The target is an HMA domain-containing protein from Sphingobacteriaceae.

Target sequence: MKSLKFWMAIATLPFISLSARAQFLKAEIQVSGLTCSMCQLATQKALKTIPFISDIKPDLNKNIYVVTFKKDQPVELDQIKSKIKGAGFSVSDLAVVFNFENQKIENNYHFKYGGNIYHFMNVPARTLDGQVKLSLLDKDFVPSAEFKKIAAQTTYPCYKSGYMGKERVYHVTI

Starting nanobody binder, numbered sequentially along the chain: DVQLQASGGGSVQAGGSLRLSCVASQNIDGLGGMGWYRQVPGSQRERVALIIGPLPVYAGSVEGRFTISRDNAKNSIYLQMNNLKPEDSAVYYCRANSYDFYWGQGTQVTVSS

This is the structural model for those sequences.
Amino acid sequence: MKSLKFWMAIATLPFISLSARAQFLKAEIQVSGLTCSMCQLATQKALKTIPFISDIKPDLNKNIYVVTFKKDQPVELDQIKSKIKGAGFSVSDLAVVFNFENQKIENNYHFKYGGNIYHFMNVPARTLDGQVKLSLLDKDFVPSAEFKKIAAQTTYPCYKSGYMGKERVYHVTI
Amino acid sequence: DVQLQASGGGSVQAGGSLRLSCVASQNIDGLGGMGWYRQVPGSQRERVALIIGPLPVYAGSVEGRFTISRDNAKNSIYLQMNNLKPEDSAVYYCRANSYDFYWGQGTQVTVSS
């Protein structure tokens, strides 16, 4: 028998490539009621108080704020809304970029992440992998007239309340 | 990046109609919320129509008069505007939410009384 079997366990420490983890990366926020540069400054100051935001870039040509999230901190989207409201303004559009890890979805899929639920509305069945922009449809993340119209066209109690039991449910589309 | 170009604007009398078109540079099948926005100089842009999958949603000021639609085969969304009023005069833009925020150039709609 010709086999010298070295037990060379090549320690394949797997290079567990640090795949980009499933996480929120950034948001694009449109704010209503910004009629002056001091109003824009007040909004930016309010957003700077949010602990999970690392950077804020106003885009005056597009009338949005691009905020970058800190890594490894929980993102609470209601804090964004609340800080803008506390400054005297309203969110009229919010989109978030989330990094998915080979996540299958379909219409009405409930994605649990970070202690919250993200309900996919009116989406085709597909697999999400990598960076995907999600548009929020919830109360106070869209104009109130739009919220009322969506609420009238849906039968989901969690859309109107924003909750499923004690769990916060955000409603998103891609 | 998806680039969007709005067209089809023009001048009409009050009560008239226009159809706006928005052509994307890439396939829009599977894109998220797409919409039409308008802006009067000196004011913020406002959303007048949004289509979320098959679900259209309208601002109250245009409901019943405007119709948004999507044609994935032509990589386009449309805005049919009926019973136009002078307060509908604005530059109209289209947008898709699934990529980096991009407005493109708008198309002017002018409604005279």

All structures and effects on binding are computed predictions, presumably reasonable guesses, and none has been measured.

## Variant 1: Y58Q

Binder Y58, in CDR2, only grazes target K149. Owing to Y58Q, the complex is predicted to strengthen. The glutamine hydrogen-bonds to K149, its flexible amide probably meeting the lysine more easily than the ring does. This variant becomes the incumbent.

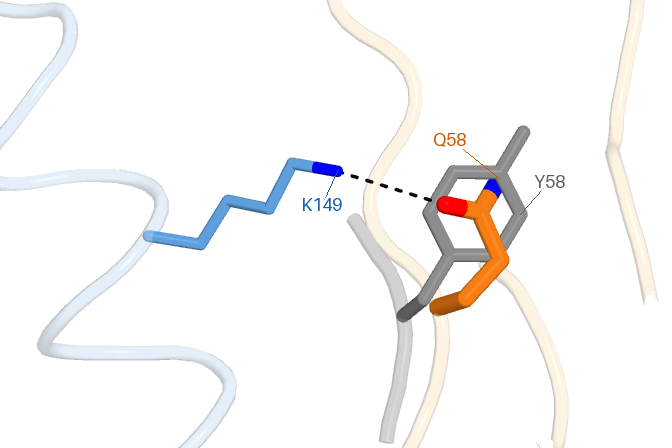
Y58Q beside target K149, with the old side chain gray, the new one orange and the target blue. Only one of the repeated predictions is pictured each time, with dashes for its possible hydrogen bonds; the text goes by what most predictions agree on, which may be fewer bonds.

## Variant 2: I52Y

In CDR2, I52 packs against target L137, I150 and T173, and its backbone hydrogen-bonds to target N122. The predicted grip loosens sharply, and the incumbent stays. No reliable pose emerges, but tyrosine may be too bulky for this largely hydrophobic patch.

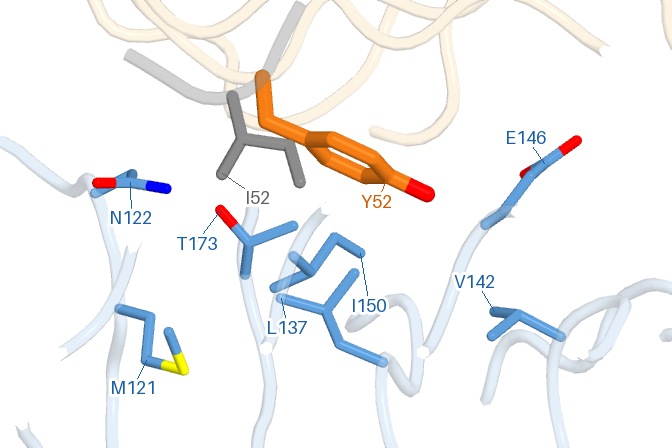
I52Y among target residues including N122, L137, I150 and T173.

## Variant 3: D29G + N97S

D29, in CDR1, brushes target P124, while N97, in CDR3, hydrogen-bonds to target S135 and rests on target I174. Predicted binding persists essentially unchanged, so neither substitution is kept. G29 still brushes P124, and the shorter serine makes only faint contacts, suggesting that the bond to S135 is dispensable.

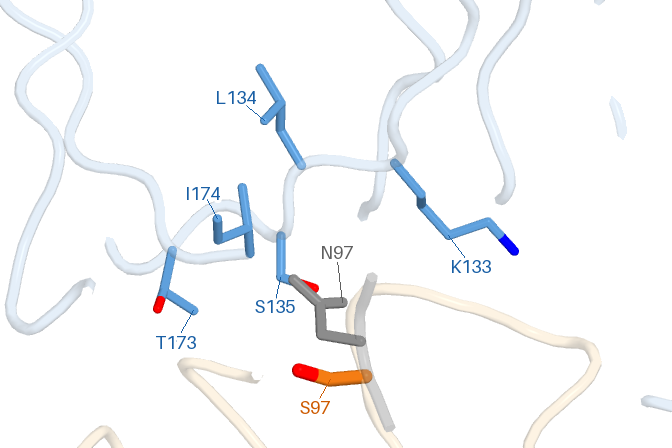
N97S near target K133, S135 and I174.

## Variant 4: I52L + P54I

I52 sits against target L137, I150 and T173, and its CDR2 neighbor P54 leans on target N122. Predicted engagement wanes greatly, and the pair is dropped. The pose is too uncertain to interpret. Losing proline's rigidity could disturb the loop, but this variant cannot separate the substitutions.

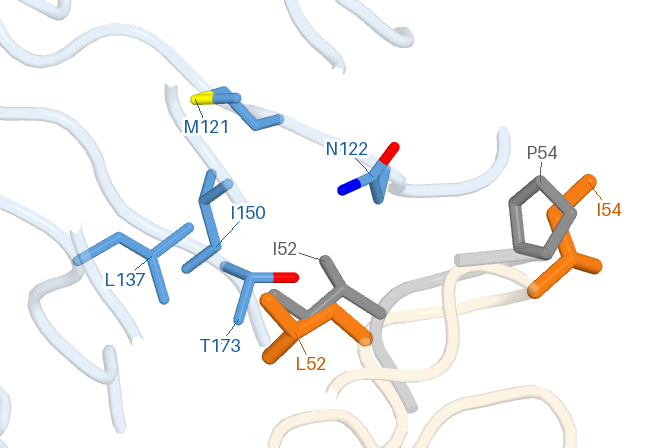
I52L + P54I near target N122, L137, I150 and T173.

## Variant 5: Y99D + F101Y

In CDR3, Y99 skims target K133, and F101 packs against target E28 and K133. With both replaced, the modelled complex stays about as stable as before, and the incumbent remains. Each new residue only skims K133, so the ring at 99 appears to contribute little, and tyrosine seems tolerable at 101.

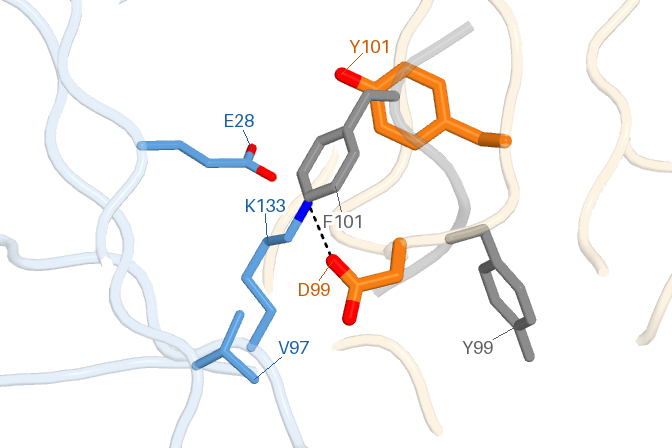
Y99D + F101Y near target E28 and K133, with the old binder laid onto the new pose.

## Variant 6: G33T + Y102A

G33, in CDR1, forms a backbone-to-backbone hydrogen bond with target I174, while Y102, in CDR3, has no lasting target contact. The predicted grip tightens, making this the incumbent.

T33 keeps that bond and adds another to the I174 backbone, and A102 remains uninvolved. Binder G32 loses its bond to I174, and binder R95 its salt bridge to target D93. The threonine hydroxyl plausibly explains the gain, though it is not tested alone.

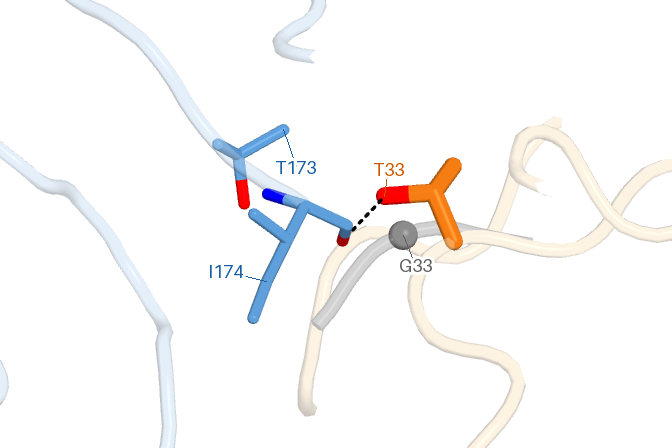
G33T beside target T173 and I174.

## Variant 7: L55A + S98A

L55, in CDR2, packs against the target helix at I150 and Q153, and S98, in CDR3, lightly touches target K133 and I174. Binding probably deteriorates, and both substitutions are discarded.

The pose shifts: A55 merely grazes target N122, A98 makes no stable contact, and binder V57 leaves target E146 and K149. Despite new contacts elsewhere, alanine is likely too small to replace leucine against the helix.

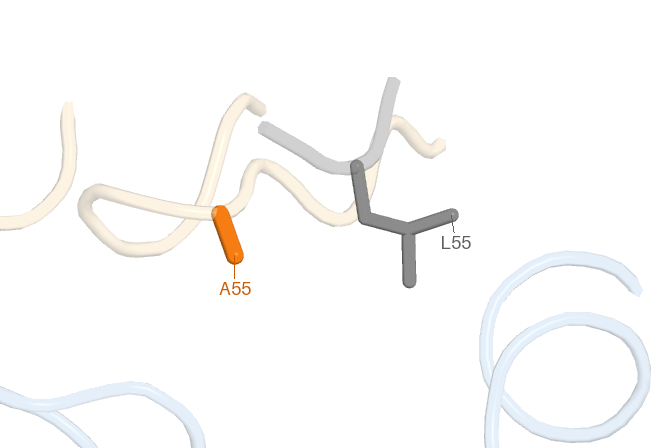
L55A, with the old binder laid onto the new pose and no target residue close enough to draw.

## Variant 8: I52L + Y99G

In the incumbent, I52 packs against target N122 and T173 and hydrogen-bonds to N122 through its backbone, while Y99 has no steady partner. Predicted engagement intensifies, and both substitutions carry forward.

L52 adds packing against target L137 and I150, and G99 forms a backbone-to-backbone hydrogen bond with target K133. Binder T33, S43 and Q44 also gain contacts. Fuller hydrophobic packing or a closer approach to the target strand could be responsible. Since leucine is accommodated here, P54I becomes the likelier cause of variant 4's loss.

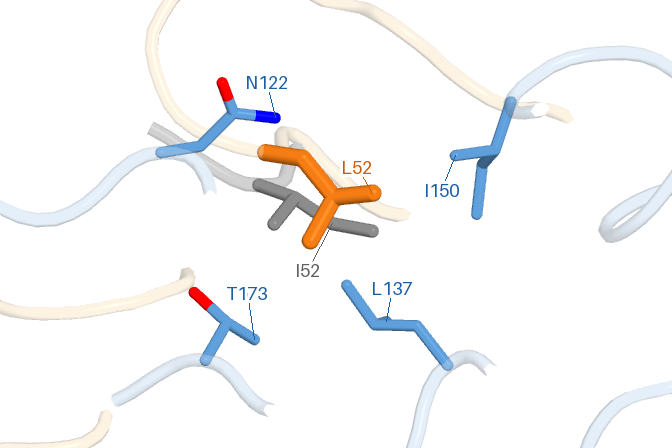
I52L among target N122, L137, I150 and T173.

## Variant 9: G30Q + V57Y

The backbone of G30, in CDR1, hydrogen-bonds to target R126, and V57, in CDR2, lies against target E146, K149 and I150. Owing to this pair, the predicted complex weakens greatly, and the incumbent stays. No dependable pose is found. Either larger side chain might crowd the interface.

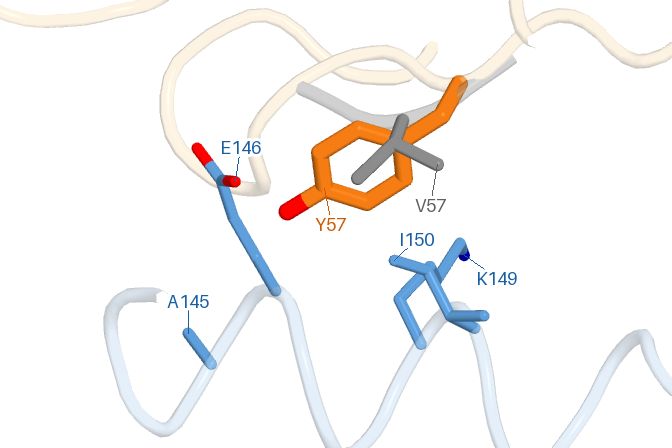
V57Y by target A145, E146, K149 and I150.

## Variant 10: S98D + A102Y

Neither CDR3 residue holds a steady target contact. The predicted grip tightens, and this variant takes over as incumbent. D98 forms a salt bridge with target R126, whereas the restored Y102 still has no partner. Pairing a carboxylate with that arginine is the likelier source of the gain.

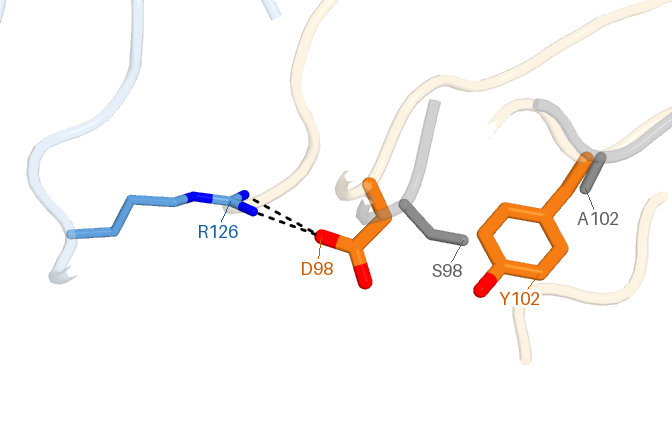
S98D + A102Y, with target R126.

## Variant 11: F101L

F101 packs against target A95 and K133. Binding probably deteriorates severely, so phenylalanine stays. Leucine retains K133 but loses A95, and neighboring binder D100 loses its salt bridge to K133. Given the tolerance of tyrosine in variant 5, a broad aromatic ring seems to support this part of CDR3.

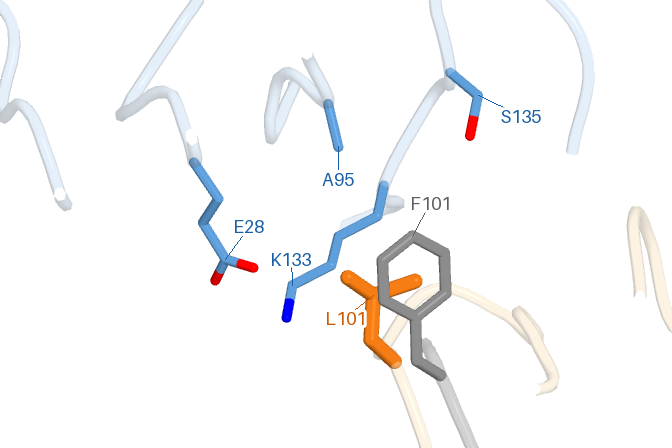
F101L near target E28, A95, K133 and S135.

## Variant 12: D98E + G99A

D98 pairs with target R126, and G99 bonds backbone to backbone with target K133. Predicted engagement wanes steeply, and the incumbent is retained. E98 preserves the salt bridge, but A99 loses its hold, and binder L55 slips off target I150. The missing backbone bond may matter most, though the longer acid could also displace the loop.

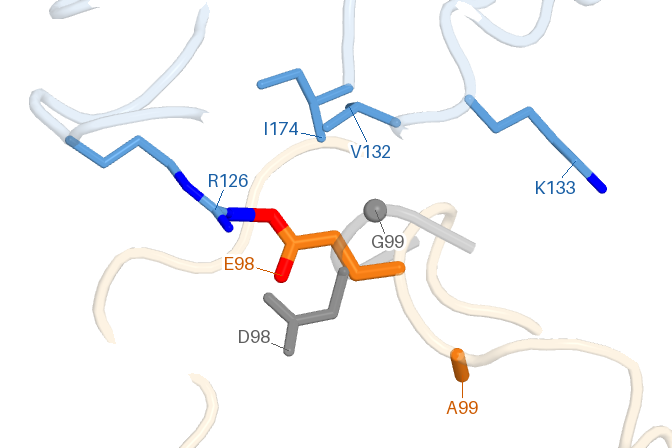
D98E + G99A near target R126, V132, K133 and I174.

## Variant 13: P56L + G99D

P56, in CDR2, grazes target K149, while G99 supplies the backbone bond to target K133. The modelled complex stays roughly as stable as before, and neither substitution is adopted. L56 just reaches target Q153, and D99 keeps the backbone bond. Position 99 can therefore carry a side chain, apparently provided that bond survives.

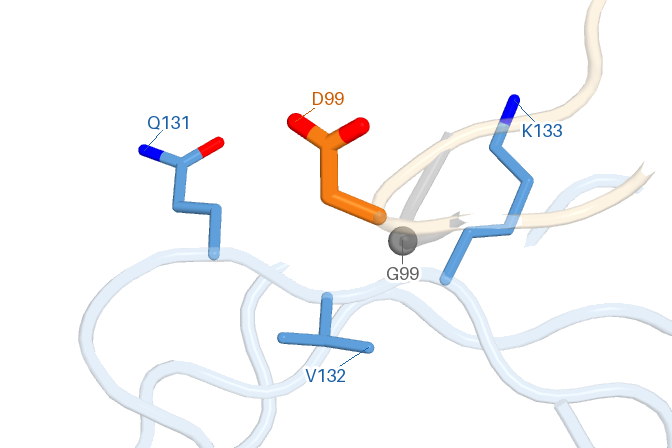
G99D beside target Q131, V132 and K133.

## Variant 14: L31V + G32D

Both CDR1 residues lightly touch target P124 and R126, and G32 also brushes target I174. The predicted grip loosens greatly, leaving the incumbent in place. V31 loses contact, D32 presses against target V123, P124 and I174, and binder T33 stops packing on I174. A charge among these nonpolar residues is plausibly costly.

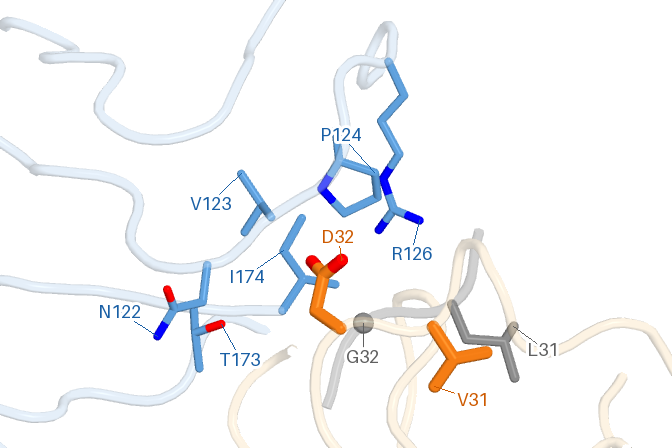
L31V + G32D near target V123, P124, R126 and I174.

## Variant 15: G32Y + A59V

G32 lies lightly against target P124, R126 and I174, and A59, in CDR2, skims target E146. Binding probably deteriorates sharply, and the pair is set aside.

V59 packs against E146, but Y32 finds no stable partner. Binder G30 loses its bond to R126, and binder T33 its packing on I174. Together with variant 14, this suggests that CDR1 needs glycine's small size or flexibility at 32, although neither variant isolates it.

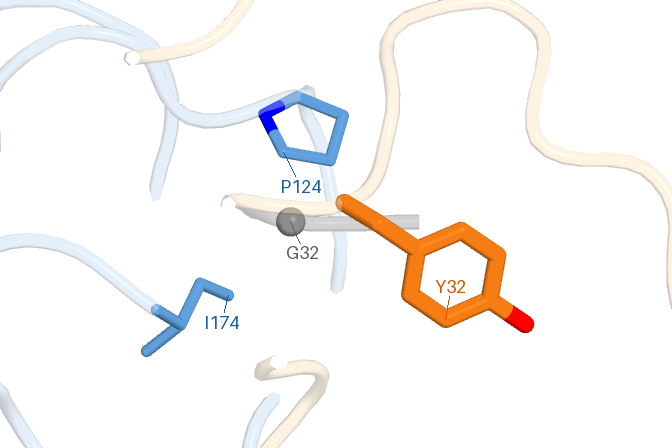
G32Y near target P124 and I174.

## Variant 16: T33I

T33 packs against target T173 and I174 and bonds to the I174 backbone. Predicted engagement persists about unchanged, so threonine stays. Isoleucine packs against target S135 and T173, while binder G32 takes over the backbone bond to I174. Other contacts are traded too, and the balance suggests that a hydroxyl is not essential here.

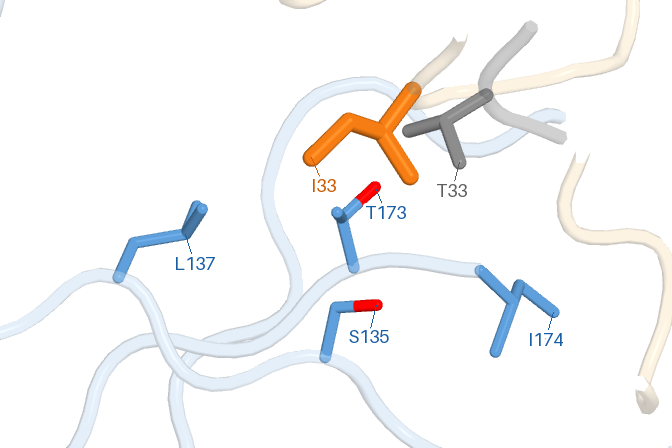
T33I among target S135, L137, T173 and I174.

## Variant 17: G30I + G99L

These glycines make backbone hydrogen bonds, G30 to target R126 and G99 to target K133. Owing to the two substitutions, the predicted complex weakens greatly, and the incumbent stands. I30 keeps its bond, but L99 loses contact, and binder Q44 gives up contacts with target Q30 and N63. As in variant 12, the decline accompanies loss of the K133 bond, though G30I may contribute.

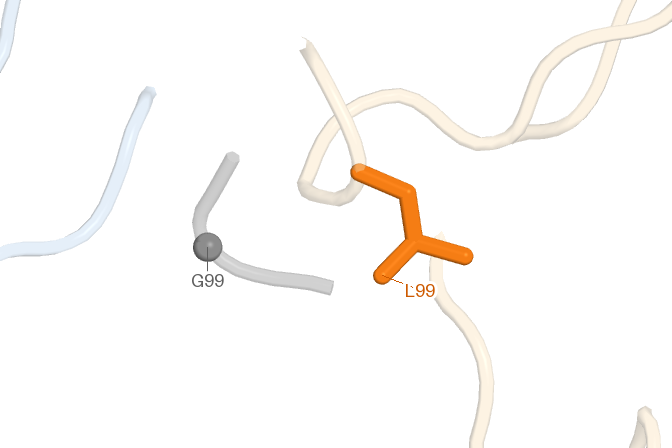
G99L, with the old binder laid onto the new pose and no target residue near enough to show.

## Variant 18: L52I + P54T

L52 packs against target N122, L137, I150 and T173, while P54 only grazes N122. The predicted grip neither tightens nor loosens appreciably, and the incumbent is kept. I52 reproduces leucine's contacts, and T54 makes no steady ones. Either aliphatic isomer seems to suit 52, pointing toward Y99G for the gain in variant 8. Proline appears optional at 54, so its loss alone does not explain variant 4.

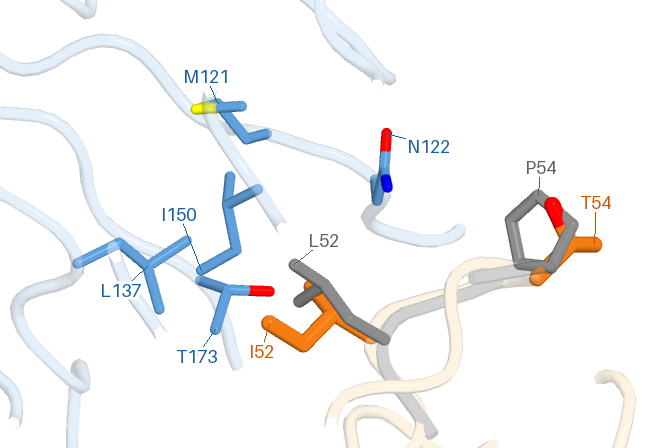
L52I + P54T near target N122, L137, I150 and T173.

## The resulting design

Variant 10 is the best overall, carrying G33T + I52L + Y58Q + S98D + Y99G. It has a confidently modelled interface and is predicted to bind far better than the starting design.

Final sequence: DVQLQASGGGSVQAGGSLRLSCVASQNIDGLGTMGWYRQVPGSQRERVALILGPLPVQAGSVEGRFTISRDNAKNSIYLQMNNLKPEDSAVYYCRANDGDFYWGQGTQVTVSS

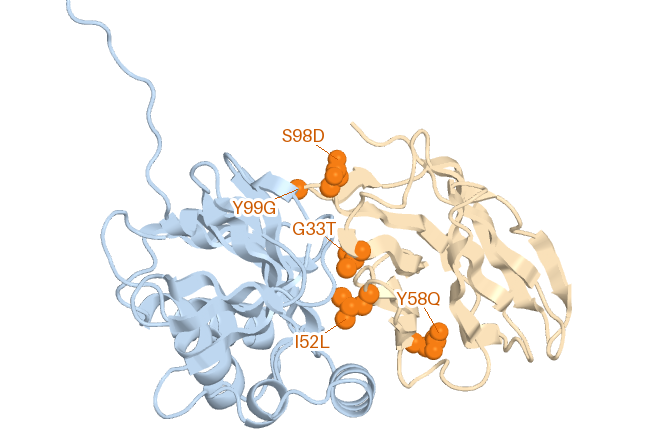
The final complex, target pale blue and binder pale orange, with side chains that differ from the start as orange spheres.

## What this target wants

In CDR2, the predictions favor leucine or isoleucine at 52 against target L137, I150 and T173, with L55 and V57 covering the target helix and Q58 bonding to target K149. In CDR3, they favor aspartate at 98 opposite target R126, glycine or aspartate at 99 to pair with the target K133 backbone, and an aromatic ring at 101 beside the salt bridge from binder D100 to K133. In CDR1, they favor glycines at 30 and 32, and threonine or isoleucine at 33 near target T173.

The framework also contributes, though no variant alters these contacts directly. Binder residues 43 to 45 hydrogen-bond to target Q30, V31 and N63, binder R47 pairs with target D93 and E146, and binder E63 with target K149.

The predictions most clearly disfavor tyrosine at 52 and leucine at 101. Evidence from paired substitutions also warns against enlarging 30, 32 or 57, shrinking 55, isoleucine at 54, and alanine or leucine at 99.